Side-chain changes in a nanobody against a Sel1 repeat protein

The target was a Sel1 repeat family protein from Avibacterium paragallinarum.

Target sequence: MVLLSFTVLGATPVFSQLNEDLIEQAILSGGEPLQQAFEAADRGEWHKAAKLFPPLAEQGNVGAQFMLAAMFNEGMGVKQDFQQATKWYAKAAEQGLAEAQFSLANAYHEGKGVKTR

Starting nanobody: QVKLEESGGGLVQAGGSLRLSCAASERTSFPPNMAWFRQAPGAEREFVAVINLIQELIYYADSVKGRFTISRDNAKVTVYLQMNNLKREDTAVYFCAVSQKFRVVREPEEYDYWGQGTQVTVSS

The predicted pose of the binder on its target:
């Protein structure tokens, strides 16, 4: 089962009817759930964003990983948690997102959500 | 507050190329959208290109598609506009702008900070 199939289509598909064409189209489009998540964030609807971003981040979407990290870092729609923030920044940084690399470096500089030596 | 500085403008013959640069001076606030707009004398400011740094999405105005390329330097907060096959209609002041919106935006009113502009003049 591919994580992308649960959230991209926005509806509960009939299990036996999901096919490669629908899955591929959802992946290529970036999906309505991804756009809905960013729109919720733009409107300050952080509880909605907190429901939409996690499955996208788990699927490896770099923008969703960065946003989820920022939400944990600031306590937006979720309880503030610097360890979770650093975890998700690190995943986005590993994918080469410069903005996540910068945010991760700041977390190390300030000792937030990282173990010090 | 983001402070933007454009460079790379100048005079060029039709068919020629220029590369514009836009450097952001502050890294404490991370704007997801960095864009280029242009304004010809007596005209409204118009959208040219945008890169959304979080979604990794790029859009171009139809008038420049295939001739212009927006890109960024992974090592620094700098956005470039490579302009090839320049035409007289490309003559304008080019502005760098950033938006704090997370979704991709292309309308000037969605942009929060603007550079001073750099002149591009295409002769002949």
């Amino acid at each position: 089962m591919v994580l992308l199939s649960f959230t991209v289509l926005g509806a509960t598909p009939v299990f036996s009817q999901l096919n490669e064409d629908l899955i591929e189209q959802a992946i290529l489009s970036g999906g309505e759930p991804l756009q809905q998540a960013f729109e919720a964030a733009d409107r300050g609807e952080w509880h909605k964003a907190a429901k939409l971003f996690p499955p996208l981040a788990e699927q490896g979407n770099v923008g969703a990983q960065f946003m989820l990290a920022a939400m944990f870092n600031e306590g937006m729609g979720v309880k503030q948690d610097f360890q979770q923030a650093t975890k998700w920044y690190a995943k986005a940084a590993e994918q080469g997102l410069a903005e996540a690399q910068f945010s991760l470096a700041n977390a190390y500089h300030e000792g937030k959500g990282v173990k010090t030596r | 507050q983001v402070k933007l500085e454009e460079s790379g403008g100048g005079l060029v013959q039709a068919g020629g190329s220029l590369r514009l640069s836009c450097a952001a001076s502050e890294r404490t606030s991370f704007p997801p959208n960095m864009a280029w707009f242009r304004q010809a004398p007596g005209a409204e400011r118009e959208f040219v290109a945008v890169i959304n740094l979080i979604q990794e999405l790029i859009y171009y105005a139809d008038s420049v598609k295939g001739r212009f390329t927006i890109s960024r330097d992974n090592a620094k907060v700098t956005v470039y506009l490579q302009m090839n096959n320049l035409k007289r209609e490309d003559t304008a002041v080019y502005f760098c702008a950033v938006s704090q919106k997370f979704r991709v935006v292309r309308e000037p009113e969605e942009y929060d900070y603007w550079g001073q502009g750099t002149q591009v003049t295409v002769s002949s």

All structures and effects on binding described here were computed, not measured.

The first mutant, L53->S in the nanobody's CDR2, ranked better than the starting design. Leucine had rested against target E99, whereas serine made a hydrogen bond to it, and the nanobody adopted a different pose. A small polar residue may suit this charged neighbor better than a bulky hydrocarbon. The mutant became the parent, the design on which further changes were made and judged.

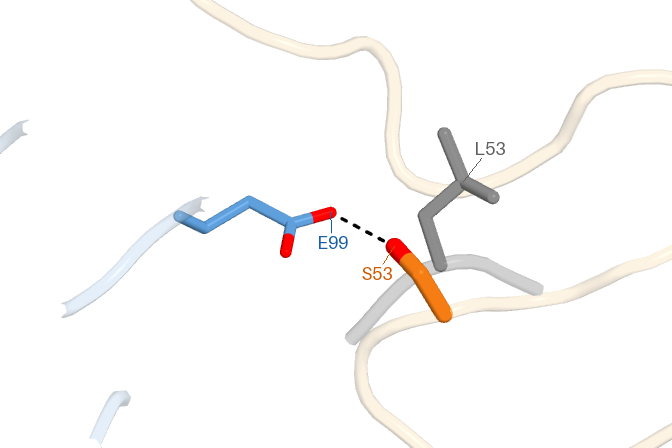
L53->S beside target E99, with the old side chain gray, the new one orange and the target's residues blue. Here and below, any dashes link polar atoms that lie close in one sampled model; the description keeps to bonds found in a majority of the models.

S29->T, in CDR1, left the ranking about where it was and was not kept. Serine had no lasting contact with the target, and threonine's extra methyl group brought only a glancing touch with the target's F102.

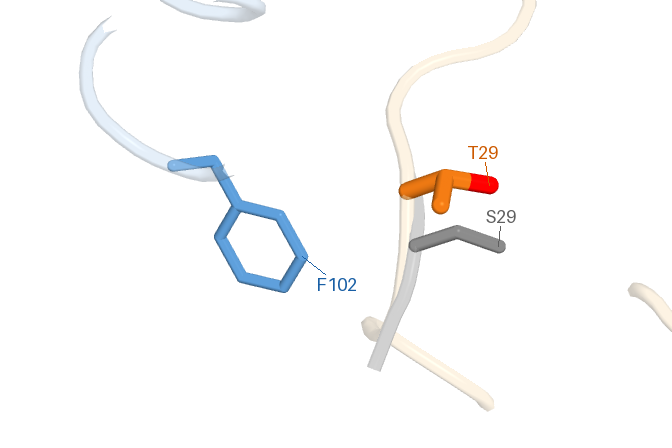
S29->T near target F102.

F30->I + F102->D, in CDR1 and CDR3, was far less likely to bind, by the model. In the parent, F30 lay against target E99, while the nanobody's F102 nestled among target F38, A41, D42 and M67, its backbone hydrogen bonded to D42. The mutant could not be placed reliably. Aspartate would bring negative charge into a largely nonpolar site beside another acid, a plausible penalty, although the F30 change may also have contributed.

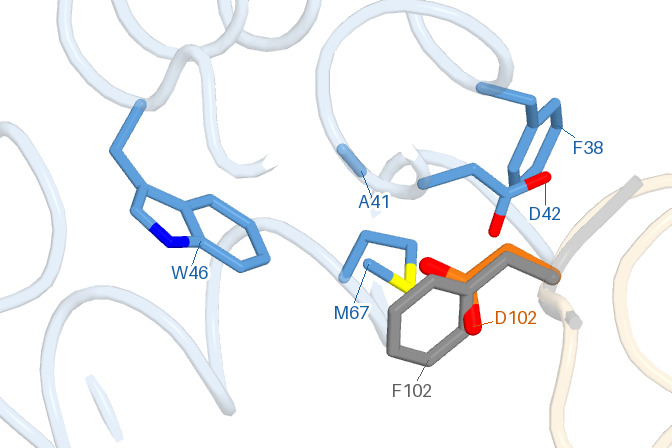
F102->D overlaid on the parent's pose, with target F38, A41, D42, W46 and M67.

I54->M + F102->K came out far behind in the prediction. I54, in CDR2, had touched target F38, G63, F66, M67 and E99, a mostly hydrophobic helical surface. No dependable pose emerged for the mutant. Lysine might seem a match for target D42, but it probably could not replace an aromatic ring there; the two changes were not separated.

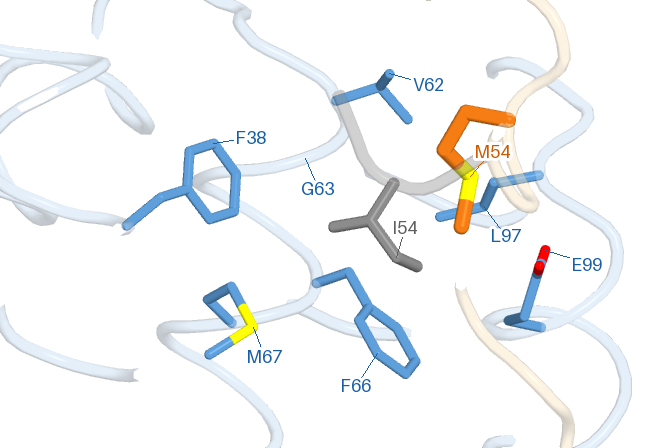
I54->M overlaid on the parent's pose, with target residues including F38, G63, F66 and M67.

S53->K ranked worse than the parent. Lysine exchanged serine's hydrogen bond for packing and a salt bridge with target E99, and the pose shifted. Since both leucine and lysine trailed serine, small size may matter more here than complementary charge. Serine stayed.

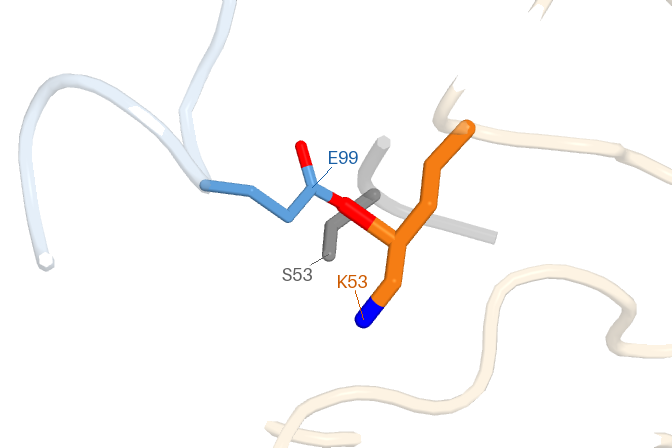
S53->K beside target E99.

I54->Y + L57->F, both in CDR2, came out about level with the parent. Tyrosine preserved most of isoleucine's packing and made a backbone-to-backbone hydrogen bond with target G63. F57 reached target E24 and I27, where leucine had made no consistent contact, and nanobody R106 met target L28. The site apparently had room for a ring at position 54, but the added contacts brought no predicted gain, and neither change was kept.

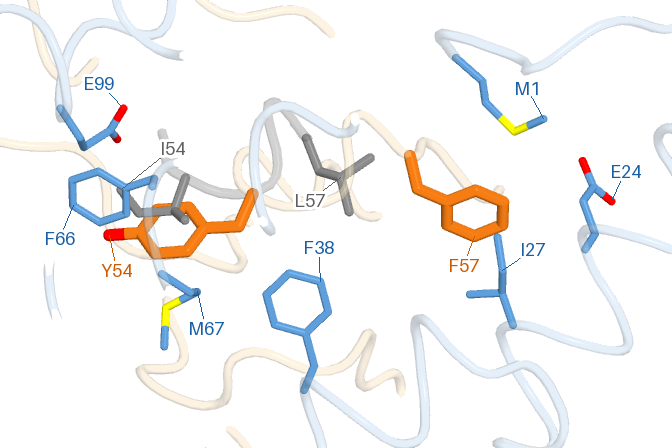
I54->Y + L57->F with target residues including E24, I27, F38, F66 and M67.

I58->T + F102->R was predicted to destabilize the complex greatly. I58, in CDR2, had no regular partner on the target, so suspicion fell on the replacement of the well-packed F102 ring by another charged group. The mutant's pose was too uncertain to reveal new contacts.

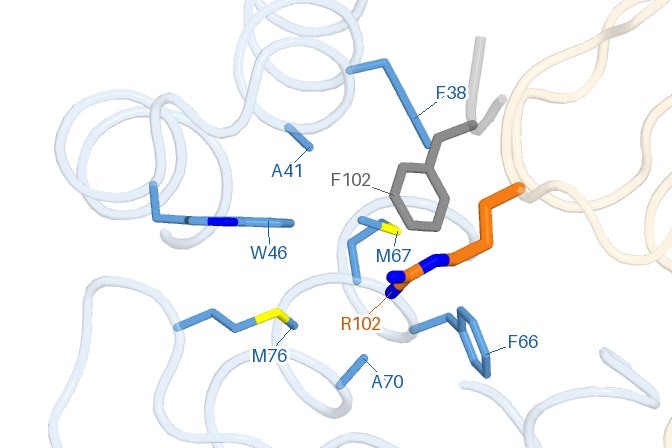
F102->R among target residues including F38, A41, W46 and M67.

V104->I, in CDR3, ranked about the same and was set aside. Neither side chain engaged the target consistently, so the extra carbon presumably had little to act on.

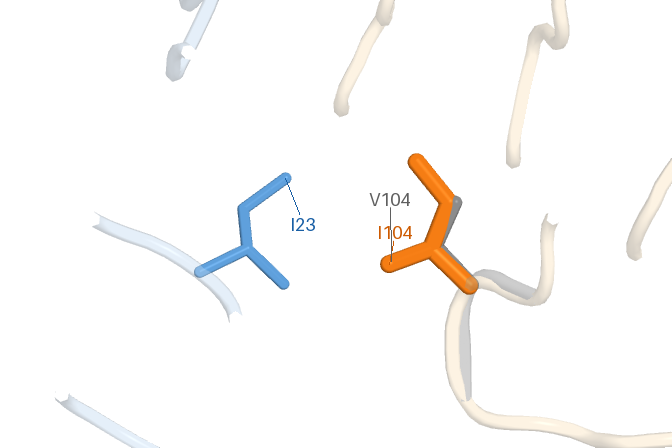
V104->I with target I23.

With I54->Q + R103->K, the nanobody ranked far worse. R103, in CDR3, had held target D42 through a salt bridge and a backbone hydrogen bond, and the mutant found no convincing pose. Glutamine would put a polar amide on the hydrophobic surface that I54 covered, while lysine would keep arginine's charge but lose its broad, flat hydrogen-bonding group. Either change, or both, could have been responsible.

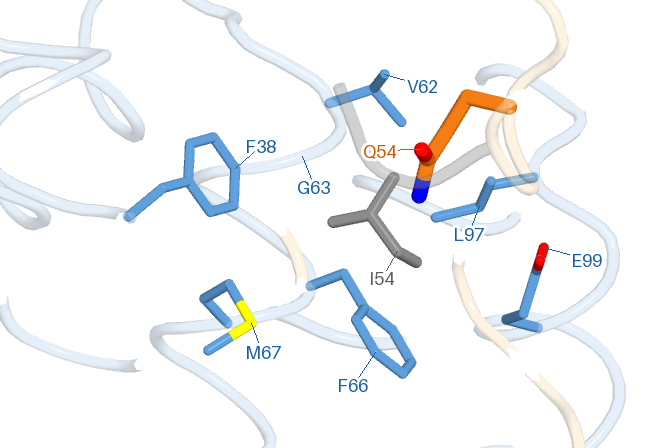
I54->Q overlaid on the parent's pose, with target residues including F38, F66, M67 and E99.

I58->T on its own came out ahead in the prediction and became the new parent. Threonine, like isoleucine, made no persistent target contact, but the pose shifted. Nanobody E56 gained packing against target L97, while F30 lost its packing and S53 its hydrogen bond with target E99, and I54 left target G63. These contacts did not readily explain the gain. The result did, however, point to F102->R as the damaging half of the earlier pair.

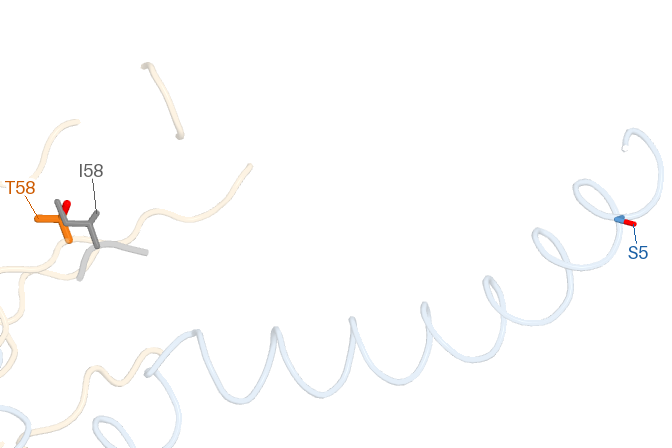
I58->T with target S5.

F102->L + R103->K made binding much less likely, by the model. In the new parent, the nanobody's F102 touched target W46 as well as F38, A41, D42 and M67, and R103 still paired with D42. The mutant had no trustworthy placement. Although these changes conserved hydrophobicity and positive charge, side-chain shape seemed to matter at one or both positions.

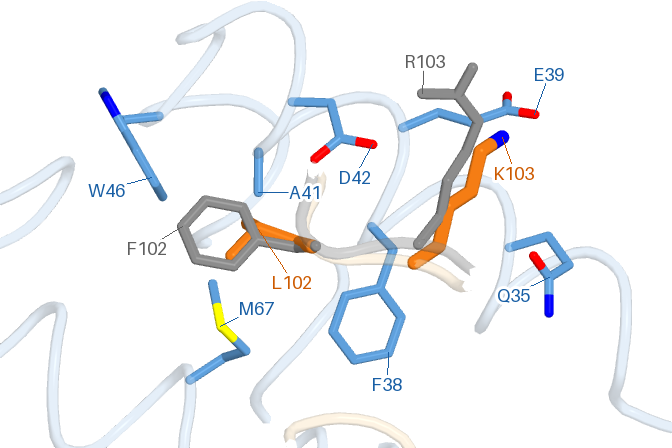
F102->L + R103->K overlaid on the parent's pose, with target residues including F38, D42, W46 and M67.

The single change R103->I fell far behind the parent in the prediction. Isoleucine kept the backbone hydrogen bond to target D42 and leaned on target F38, but could not form the salt bridge. The shifted pose restored the contacts of nanobody F30 and S53 with target E99 and drew E56 away from target L97. This mutant isolated the importance of R103, most likely through its charge pairing with D42.

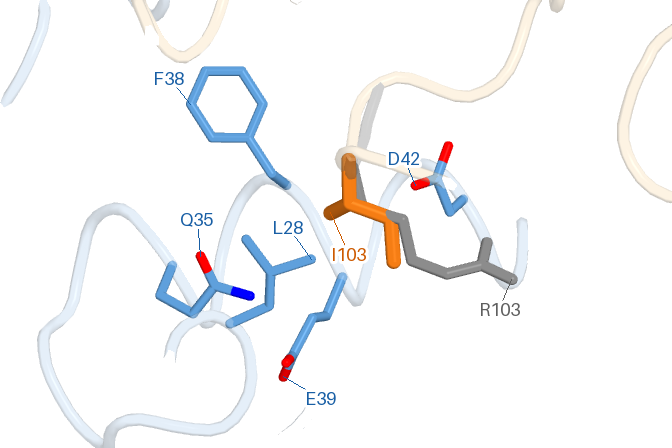
R103->I with target residues including F38, E39 and D42.

E56->G + E107->R, in CDR2 and CDR3, was predicted to stabilize the complex, and both changes were carried into a new parent. Glycine only grazed target L97, against which glutamate had packed, and position 107 had no stable contact before or after. Nanobody S53 now rested against target E99, while R103 gained packing with target F38 and lost its backbone hydrogen bond to D42, keeping the salt bridge. Removing two acids and adding a base may have suited the acidic binding site, but neither change could be credited alone.

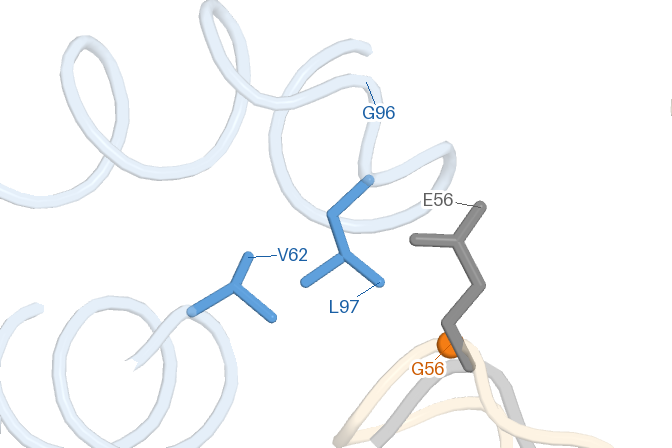
E56->G near target V62, G96 and L97.

Y59->G, in CDR2, made no clear difference to the ranking and was not adopted. Tyrosine had lain against target L28, and glycine gave up that contact, which suggested that it contributed little.

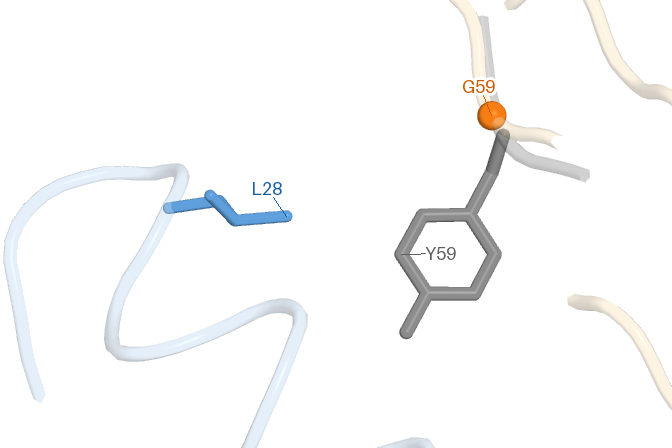
Y59->G beside target L28.

G56->R ranked far worse than the parent. Arginine packed against target V62 and L97 and hydrogen bonded to the backbone of Q95. As the pose shifted, the nanobody gained contacts with target E99, but its I54 lost target M67 and its F102 lost target W46. The long side chain may have won peripheral contacts at the expense of the hydrophobic center.

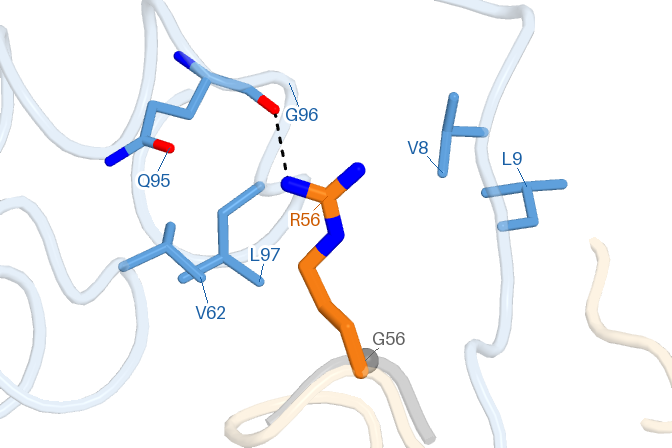
G56->R with target residues including V62, Q95 and L97.

The best design overall therefore carried L53->S + E56->G + I58->T + E107->R. It ranked far better than the start, and its interface was predicted with moderate confidence.

Final nanobody: QVKLEESGGGLVQAGGSLRLSCAASERTSFPPNMAWFRQAPGAEREFVAVINSIQGLTYYADSVKGRFTISRDNAKVTVYLQMNNLKREDTAVYFCAVSQKFRVVRRPEEYDYWGQGTQVTVSS

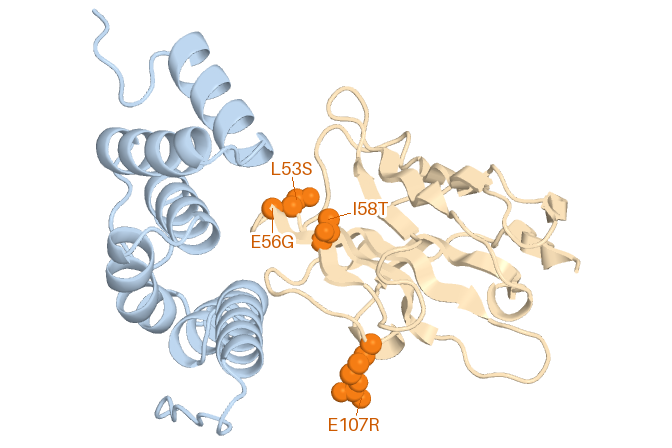
The final complex, with the target pale blue, the nanobody pale orange and the side chains that differ from the start as orange spheres.

The predictions favored a binder that covered the target's hydrophobic helical patch and paired with the acid beside it. This called for phenylalanine at nanobody position 102, against target F38, A41, W46 and M67, and arginine at 103, salt-bridged to target D42. Position 54 suited a sizable, largely nonpolar side chain against target F38, F66 and M67: isoleucine served, and tyrosine was tolerated alongside L57->F. Framework K65 and R72 added salt bridges to target E24 and E99, though neither was varied.

Around this center, the predictions preferred serine at 53, threonine at 58, and glycine at 56 together with arginine at 107. They disfavored long basic side chains at 53 and 56, even when these made new contacts, and every mutant that replaced the nanobody's F102 or R103, although F102 was never changed alone.